# A nanobody against a tryptophan loop and its neighbouring helices

A tryptophan sits on a loop of our target, a fungal HCP-like protein from leotiomyceta, and the starting nanobody gathers around its broad ring. Nearby lie a patch of helical leucines and several acidic side chains.

The target sequence, possibly one domain of the protein: MFAWLADPKGANNPLSQVLYGLALRHGWGCEPDVERGVTYLTAAASNAATVEQLALQAGLKKGGAYKGELVLAIFELGNSFRHGWGTAKDPVAAKQYYETAANLGDTDAMNEAAWCYVEGFGCKKDKAEMQSLVT

The starting nanobody: EVQLVESGGGLVQAGGSLRLSCVASGITIRNKVLAWYRQPPGNERDWVATILGGLTLYADSVKGRFTVSRDNAKNTLYLQMNSLEPEDTATYYCWDHKHEIWGQGTLVTVSS

Folding the sequences together gives this model.
Amino acid sequence: MFAWLADPKGANNPLSQVLYGLALRHGWGCEPDVERGVTYLTAAASNAATVEQLALQAGLKKGGAYKGELVLAIFELGNSFRHGWGTAKDPVAAKQYYETAANLGDTDAMNEAAWCYVEGFGCKKDKAEMQSLVT
Amino acid sequence: EVQLVESGGGLVQAGGSLRLSCVASGITIRNKVLAWYRQPPGNERDWVATILGGLTLYADSVKGRFTVSRDNAKNTLYLQMNSLEPEDTATYYCWDHKHEIWGQGTLVTVSS
Repeated sequence: MFAWLADPKGANNPLSQVLYGLALRHGWGCEPDVERGVTYLTAAASNAATVEQLALQAGLKKGGAYKGELVLAIFELGNSFRHGWGTAKDPVAAKQYYETAANLGDTDAMNEAAWCYVEGFGCKKDKAEMQSLVT
Repeated sequence: EVQLVESGGGLVQAGGSLRLSCVASGITIRNKVLAWYRQPPGNERDWVATILGGLTLYADSVKGRFTVSRDNAKNTLYLQMNSLEPEDTATYYCWDHKHEIWGQGTLVTVSS
């Protein structure tokens, strides 16, 4: 099923790690295992950030080679902490992950971060911050 | 708003082939997690395949017979179904992970 994860190159690919993390969450071709799912999403976020930094240092085009994978992993970590999928629920962590993804340009994350400020989820209620995120 | 519209279903004899299409609007499908599910008559929806970028996963029951692909220019997800069997009879749905949105479905009937 996940033989490509035994390959170090496959296990360190952020896109593969996101897909495997989601497969474990949803039970795609495997027994659901939300705890392992969140560990792969965490690895994806870490690996994507590292690869993005190295690409920038090597003089490659400004950001974007792995930005999509990084944003996706960060957004899904926000969902994991919001709903307790493989972790204890942690509204502060969820809000921070949504805000990070929003700062990277993800519009769904902008909406979720705005929701956090409306409801005081993981933060103090803040109408001005909410409004800046949805405009 | 995000909408997914499936098409391409129909009646086909065992051993035949069909290609299903799922046209998306309101999102671009590039770098999205998209899946095909199917619901056999009288049963629950079953996962068929998932695509993210150039990576794909398939349910064991369809491996080697079904291929998922996409055309970013047409904003369309495809499911190529070959060597169809009566057990493949189902309504097929495309699904967008991030928005948790389903299409209306397209019926595939495989006769023996």

Residues are numbered sequentially along each chain, without an antibody numbering scheme. All structures and binding effects here are computed, and only experiments could confirm them.

That tryptophan is target W28. The binder's V33, W47, T50 and W95 pack against it, while Y37 supplies a hydrogen bond. CDR2 covers the target's leucines, and CDR3 reaches target H26, E76, D106 and D108. Each step edits the best design so far, the incumbent, and is judged against it.

## CDR2, the leucine patch and W28

The first step pairs L52Y with G54S, and the modelled interface improves. In CDR2, L52 rests on target L15, V18, L19 and L72. Tyrosine keeps that packing and also reaches target E69, to which it donates a hydrogen bond. Position 54 only grazes target L15, before and after. The tyrosine looks the likelier contributor, but this step cannot separate the edits. Both enter the incumbent.

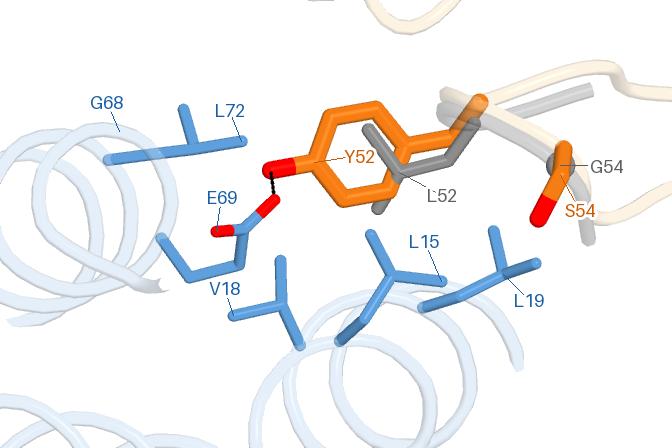
L52Y and G54S near target L15, V18, L19, E69 and L72, with old side chains gray, new ones orange and target residues blue. Only one of the repeated predictions is pictured each time, with dashes for its possible hydrogen bonds; the description keeps to bonds found in a majority of the models.

With T50S and L55Y, predicted affinity is far lower. Serine still touches target W28, though it lacks threonine's methyl group. Binder position 55 trades target S16 and L19 for F2 and L5, retaining L15, and binder Y52 loses its bond to E69. Either edit could be responsible, and neither is kept.

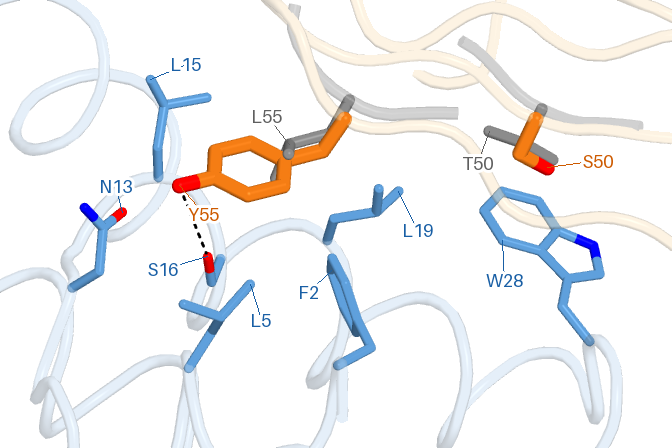
T50S and L55Y with target F2, L5, L15, S16, L19 and W28.

T50D alone is expected to hurt badly. The model cannot place this variant with confidence, so its contacts are unknown. Plausibly, a carboxylate is costly to bury where threonine lay against target W28.

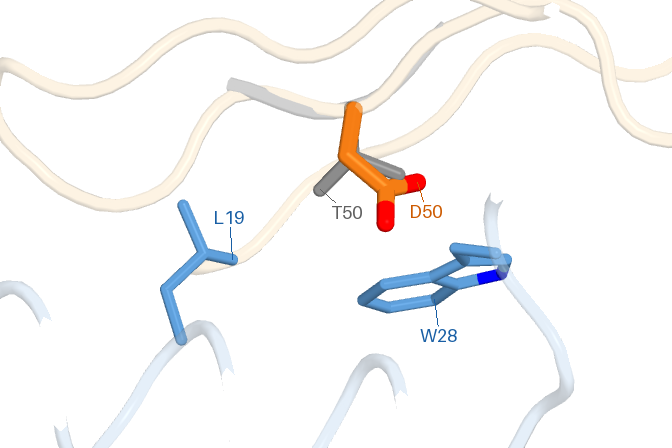
T50D, laid onto the incumbent's pose, beside target L19 and W28.

## CDR3 and the aspartates

K98R raises predicted affinity and joins the incumbent. Lysine at this CDR3 position packs on target F75 and D108 and forms salt bridges with D106 and D108. Arginine has the same partners, so the contacts alone do not explain the gain. Its broad, flat guanidinium group may span the carboxylates more comfortably.

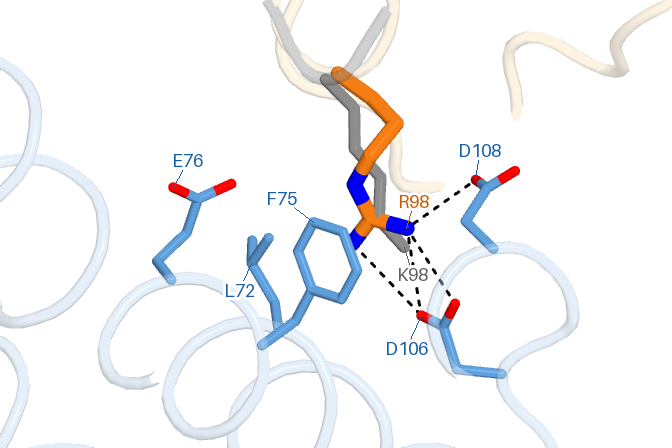
K98R among target F75, D106 and D108.

R98F makes the design much less likely to bind, by the model. The ring still packs on target F75 and D108, but it cannot form salt bridges. Across the interface, the bond from binder Y52 to target E69 also disappears. Packing seems a poor substitute for charge here, and arginine stays.

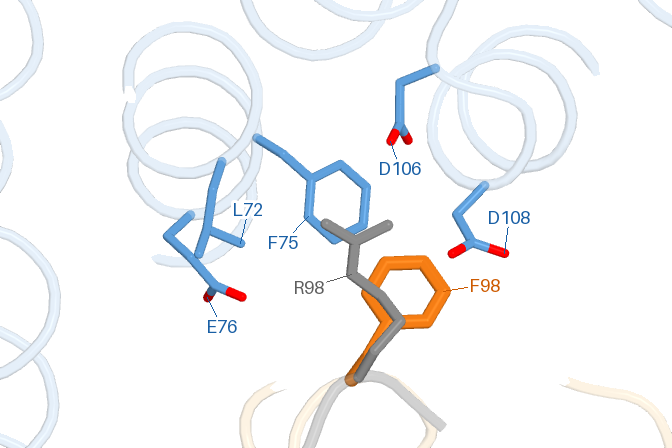
R98F beside target F75, D106 and D108.

## Between the hydrophobic and acidic patches

S54G together with L57F is expected to give a weaker binder. Glycine gives up serine's faint touch on target L15. In the incumbent, binder L57 lies against target F2, L19 and W28, whereas phenylalanine meets only L19. Binder L55 also slips off L19, and binder H97 loses its hydrogen bond to target H26. The larger ring may fit poorly, although the glycine could share the blame.

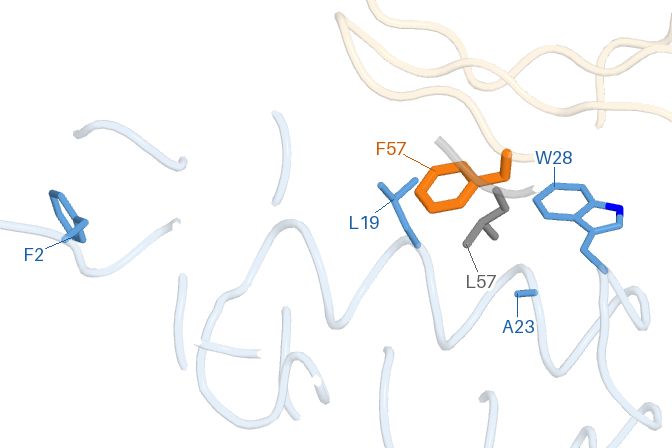
L57F with target F2, L19, A23 and W28.

Combining T50I with L55Y, the next step lowers predicted affinity. Isoleucine keeps the contact with target W28, while Y55 holds target L15 and L19 but leaves S16. Binder V33 comes away from target L22, binder L57 from L19, and Y52's hydrogen bond is lost. Two bulkier side chains may be unsettling the fit.

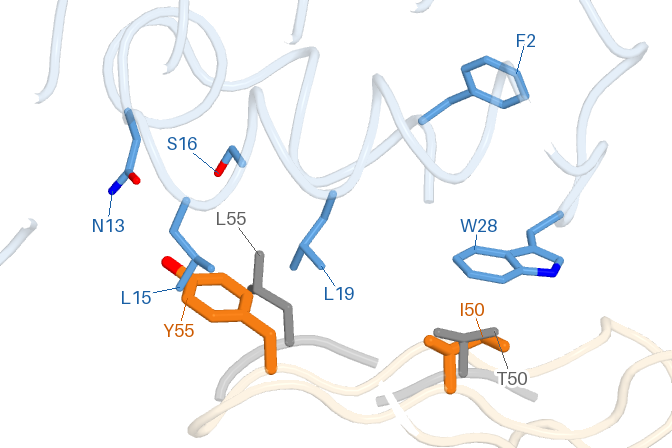
T50I and L55Y near target L15, S16, L19 and W28.

Under R98M, the modelled interface deteriorates. Methionine is long and flexible, and it preserves the packing on target F75 and D108, but it offers the aspartates no countercharge. A new contact between binder L55 and target F2 evidently does not make up for the salt bridges.

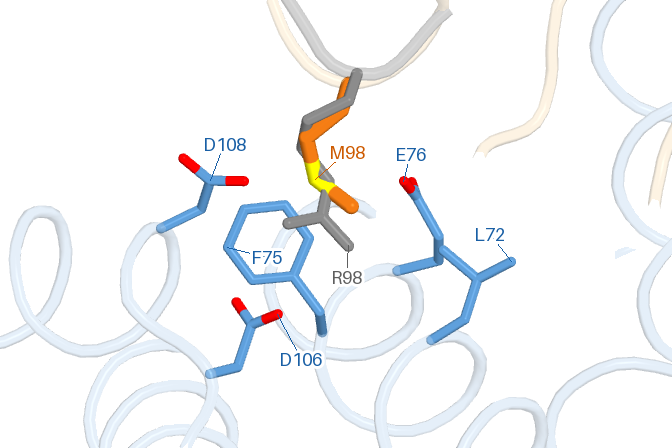
R98M facing target F75, D106 and D108.

L55Y by itself is expected to hurt. The tyrosine keeps target L15 and L19 and drops S16, while binder W47 leaves target G29. Binder Y52 loses both its packing and its bond to E69. That bond is absent in every variant carrying Y55, which suggests that the ring disturbs its CDR2 neighbour. This edit could account for the setback with T50I, while the larger one with T50S hints at an extra cost from serine.

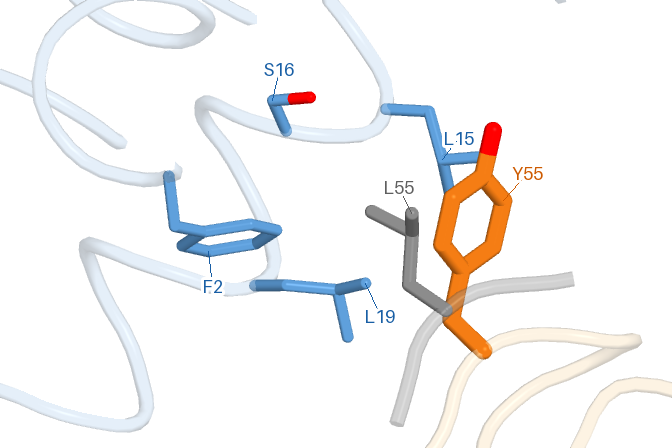
L55Y alongside target F2, L15, S16 and L19.

H99R yields a design that is less likely to bind, by the model. Binder H99 hydrogen-bonds to target D108, and arginine turns that into a salt bridge. This sounds like an upgrade, and the contacts leave the loss unexplained. Perhaps a second arginine crowds an aspartate that binder R98 already serves.

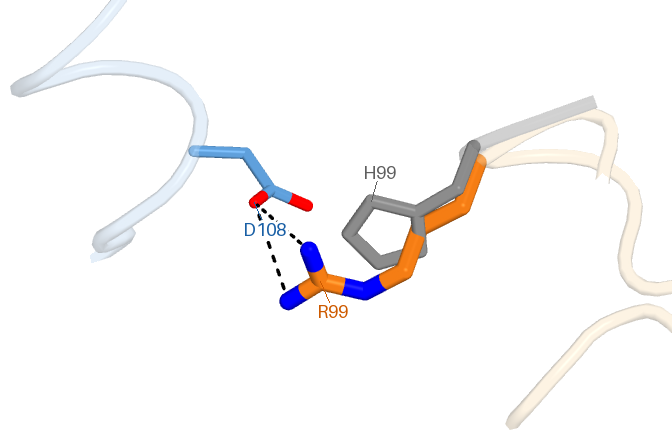
H99R next to target D108.

For Y52W, predicted affinity is much lower. Tryptophan packs on the same target residues as tyrosine, namely L15, V18, L19, E69 and L72, but makes no hydrogen bond to E69. The missing hydroxyl probably matters, and the wider ring may add strain.

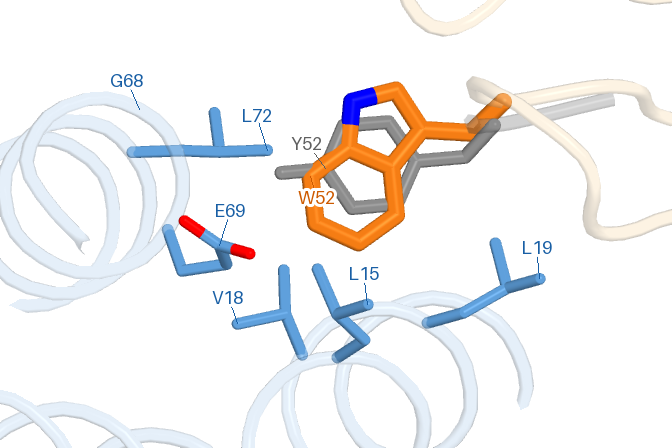
Y52W against target L15, V18, L19, E69 and L72.

R98L is expected to be a weaker binder than the incumbent. Like methionine, leucine retains target F75 and D108 as packing partners and forfeits the salt bridges. Binder L55 picks up target F2, while binder Y52 loses its bond to E69. Again, the likely cost is leaving the aspartates without their positive partner.

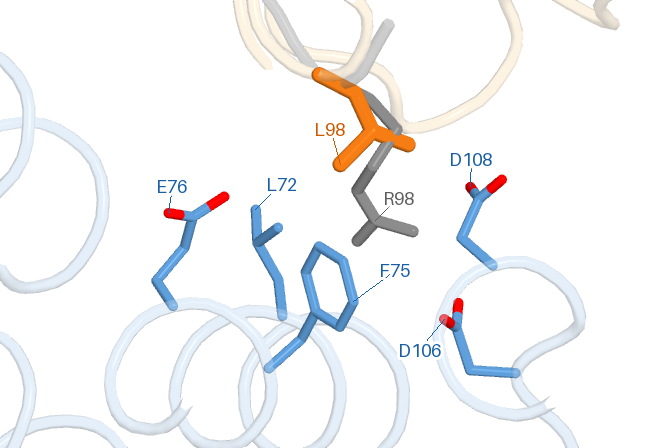
R98L near target F75, D106 and D108.

The modelled interface also deteriorates with Y52H. The smaller ring touches only target L15 and L19, surrendering V18, L72 and all contact with E69. Among the side chains tried here, only tyrosine both covers the patch and hydrogen-bonds to the glutamate, so it stays.

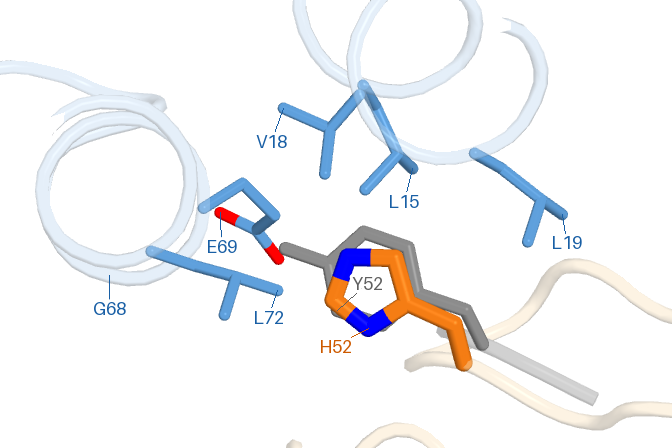
Y52H with target L15, V18, L19, E69 and L72.

## The CDR3 rim and the W28 pocket

E100Q is expected to help, and it becomes part of the incumbent. Neither glutamate nor glutamine at this CDR3 position has a lasting contact with the target, and binder H97 actually loses its hydrogen bond to target E76. The contacts therefore offer no explanation. One possibility is that removing a negative charge eases repulsion from this acidic part of the target.

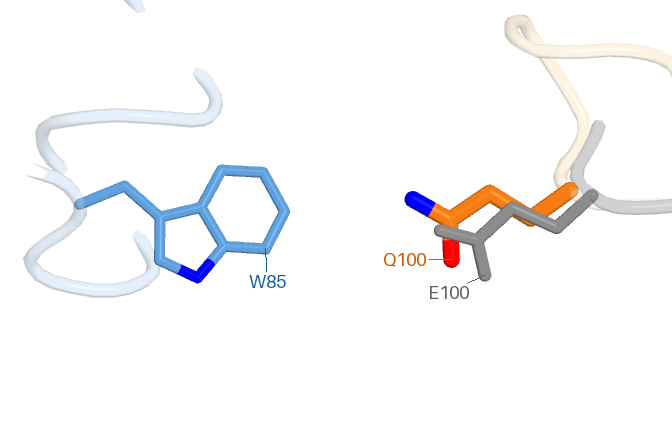
E100Q shown with target W85.

When L55F and H97S go in together, predicted affinity is lower. Phenylalanine, like tyrosine, leaves target S16. Binder H97 packs on target L22, H26 and E76 and hydrogen-bonds to H26, whereas serine manages only a bond to E76.

New contacts do appear: binder K32 pairs with target D108, the R98 backbone bonds to target N79, and Q100 touches target W85. But binder W47, Y52 and L57 lose target G29, V18 and L19, respectively. The binder seems to shift toward the rim at the expense of its central packing, and either edit could drive that.

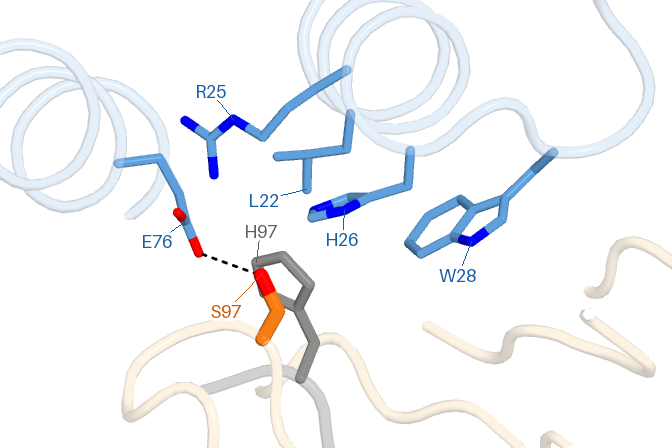
H97S among target L22, R25, H26, W28 and E76.

R98N with H99Y is expected to hurt severely. Asparagine hydrogen-bonds to target D108 but gives up the salt bridges and the packing on F75. Tyrosine keeps a bond to D108 without histidine's packing there. Binder H97 regains its bond to target E76, while Y52 loses its bond to E69. The lost charge fits the other results at position 98, though tyrosine's share is unknown.

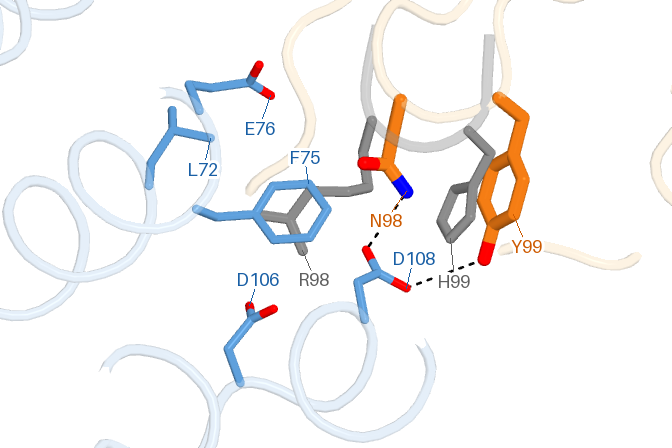
R98N and H99Y by target F75, D106 and D108.

With T50N, the modelled interface deteriorates sharply. Asparagine still meets target W28, but binder L57 no longer does, and the return of the bond from binder H97 to target E76 does not rescue it. A polar amide may be a poor replacement for threonine's compact, partly hydrophobic shape beside the ring.

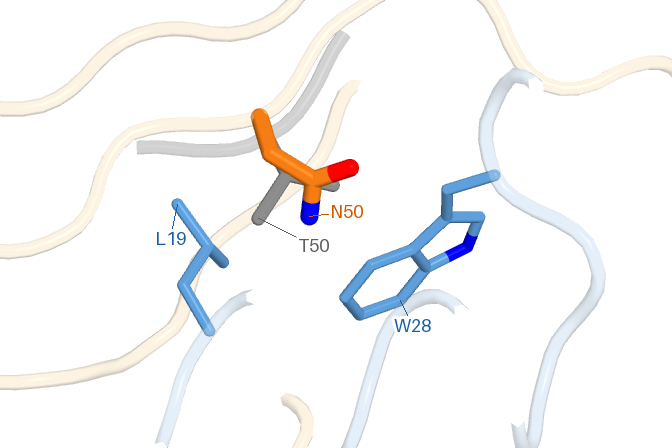
T50N beside target L19 and W28.

R98I leaves the design far less likely to bind, by the model. Isoleucine packs on target F75 and D108 with no salt bridges, and binder H97 again bonds to target E76. Every uncharged replacement for R98 has fared worse, although the contacts do not show why isoleucine costs more than leucine.

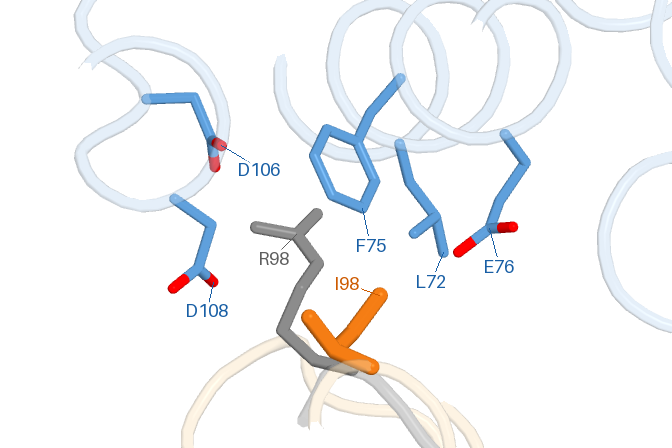
R98I opposite target F75, D106 and D108.

## The whole interface

The best design overall carries L52Y, G54S, K98R and E100Q. Its predicted affinity is far higher than that of the starting nanobody, and the model is confident of its interface.

Its sequence: EVQLVESGGGLVQAGGSLRLSCVASGITIRNKVLAWYRQPPGNERDWVATIYGSLTLYADSVKGRFTVSRDNAKNTLYLQMNSLEPEDTATYYCWDHRHQIWGQGTLVTVSS

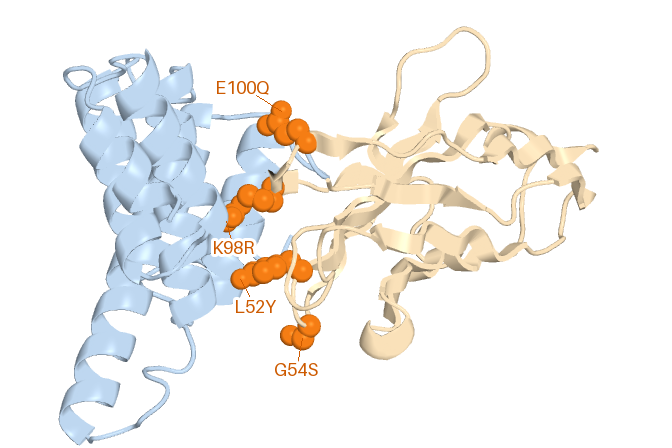
The final complex, with the target pale blue, the binder pale orange and side chains that differ from the start as orange spheres.

Around target W28, the predictions favor a compact threonine at binder position 50, within the cradle of V33, Y37, W47 and W95, which goes untested here. Aspartate and asparagine at 50 are best avoided, while serine and isoleucine fare poorly in the company of L55Y.

On the target's leucine patch, they favor tyrosine at binder position 52, which covers the hydrophobic surface and offers a hydroxyl to target E69. Leucines suit binder positions 55 and 57. Every design with an aromatic ring at either falls behind, though only L55Y is tried alone.

At the target's aspartates, they favor a long, positive side chain at binder position 98, arginine above lysine, flanked by histidines at 97 and 99 and with neutral glutamine rather than glutamate at 100. Avoid removing the charge at 98 or adding an arginine at 99: the modelled benefit seems to depend on exactly where the charge sits.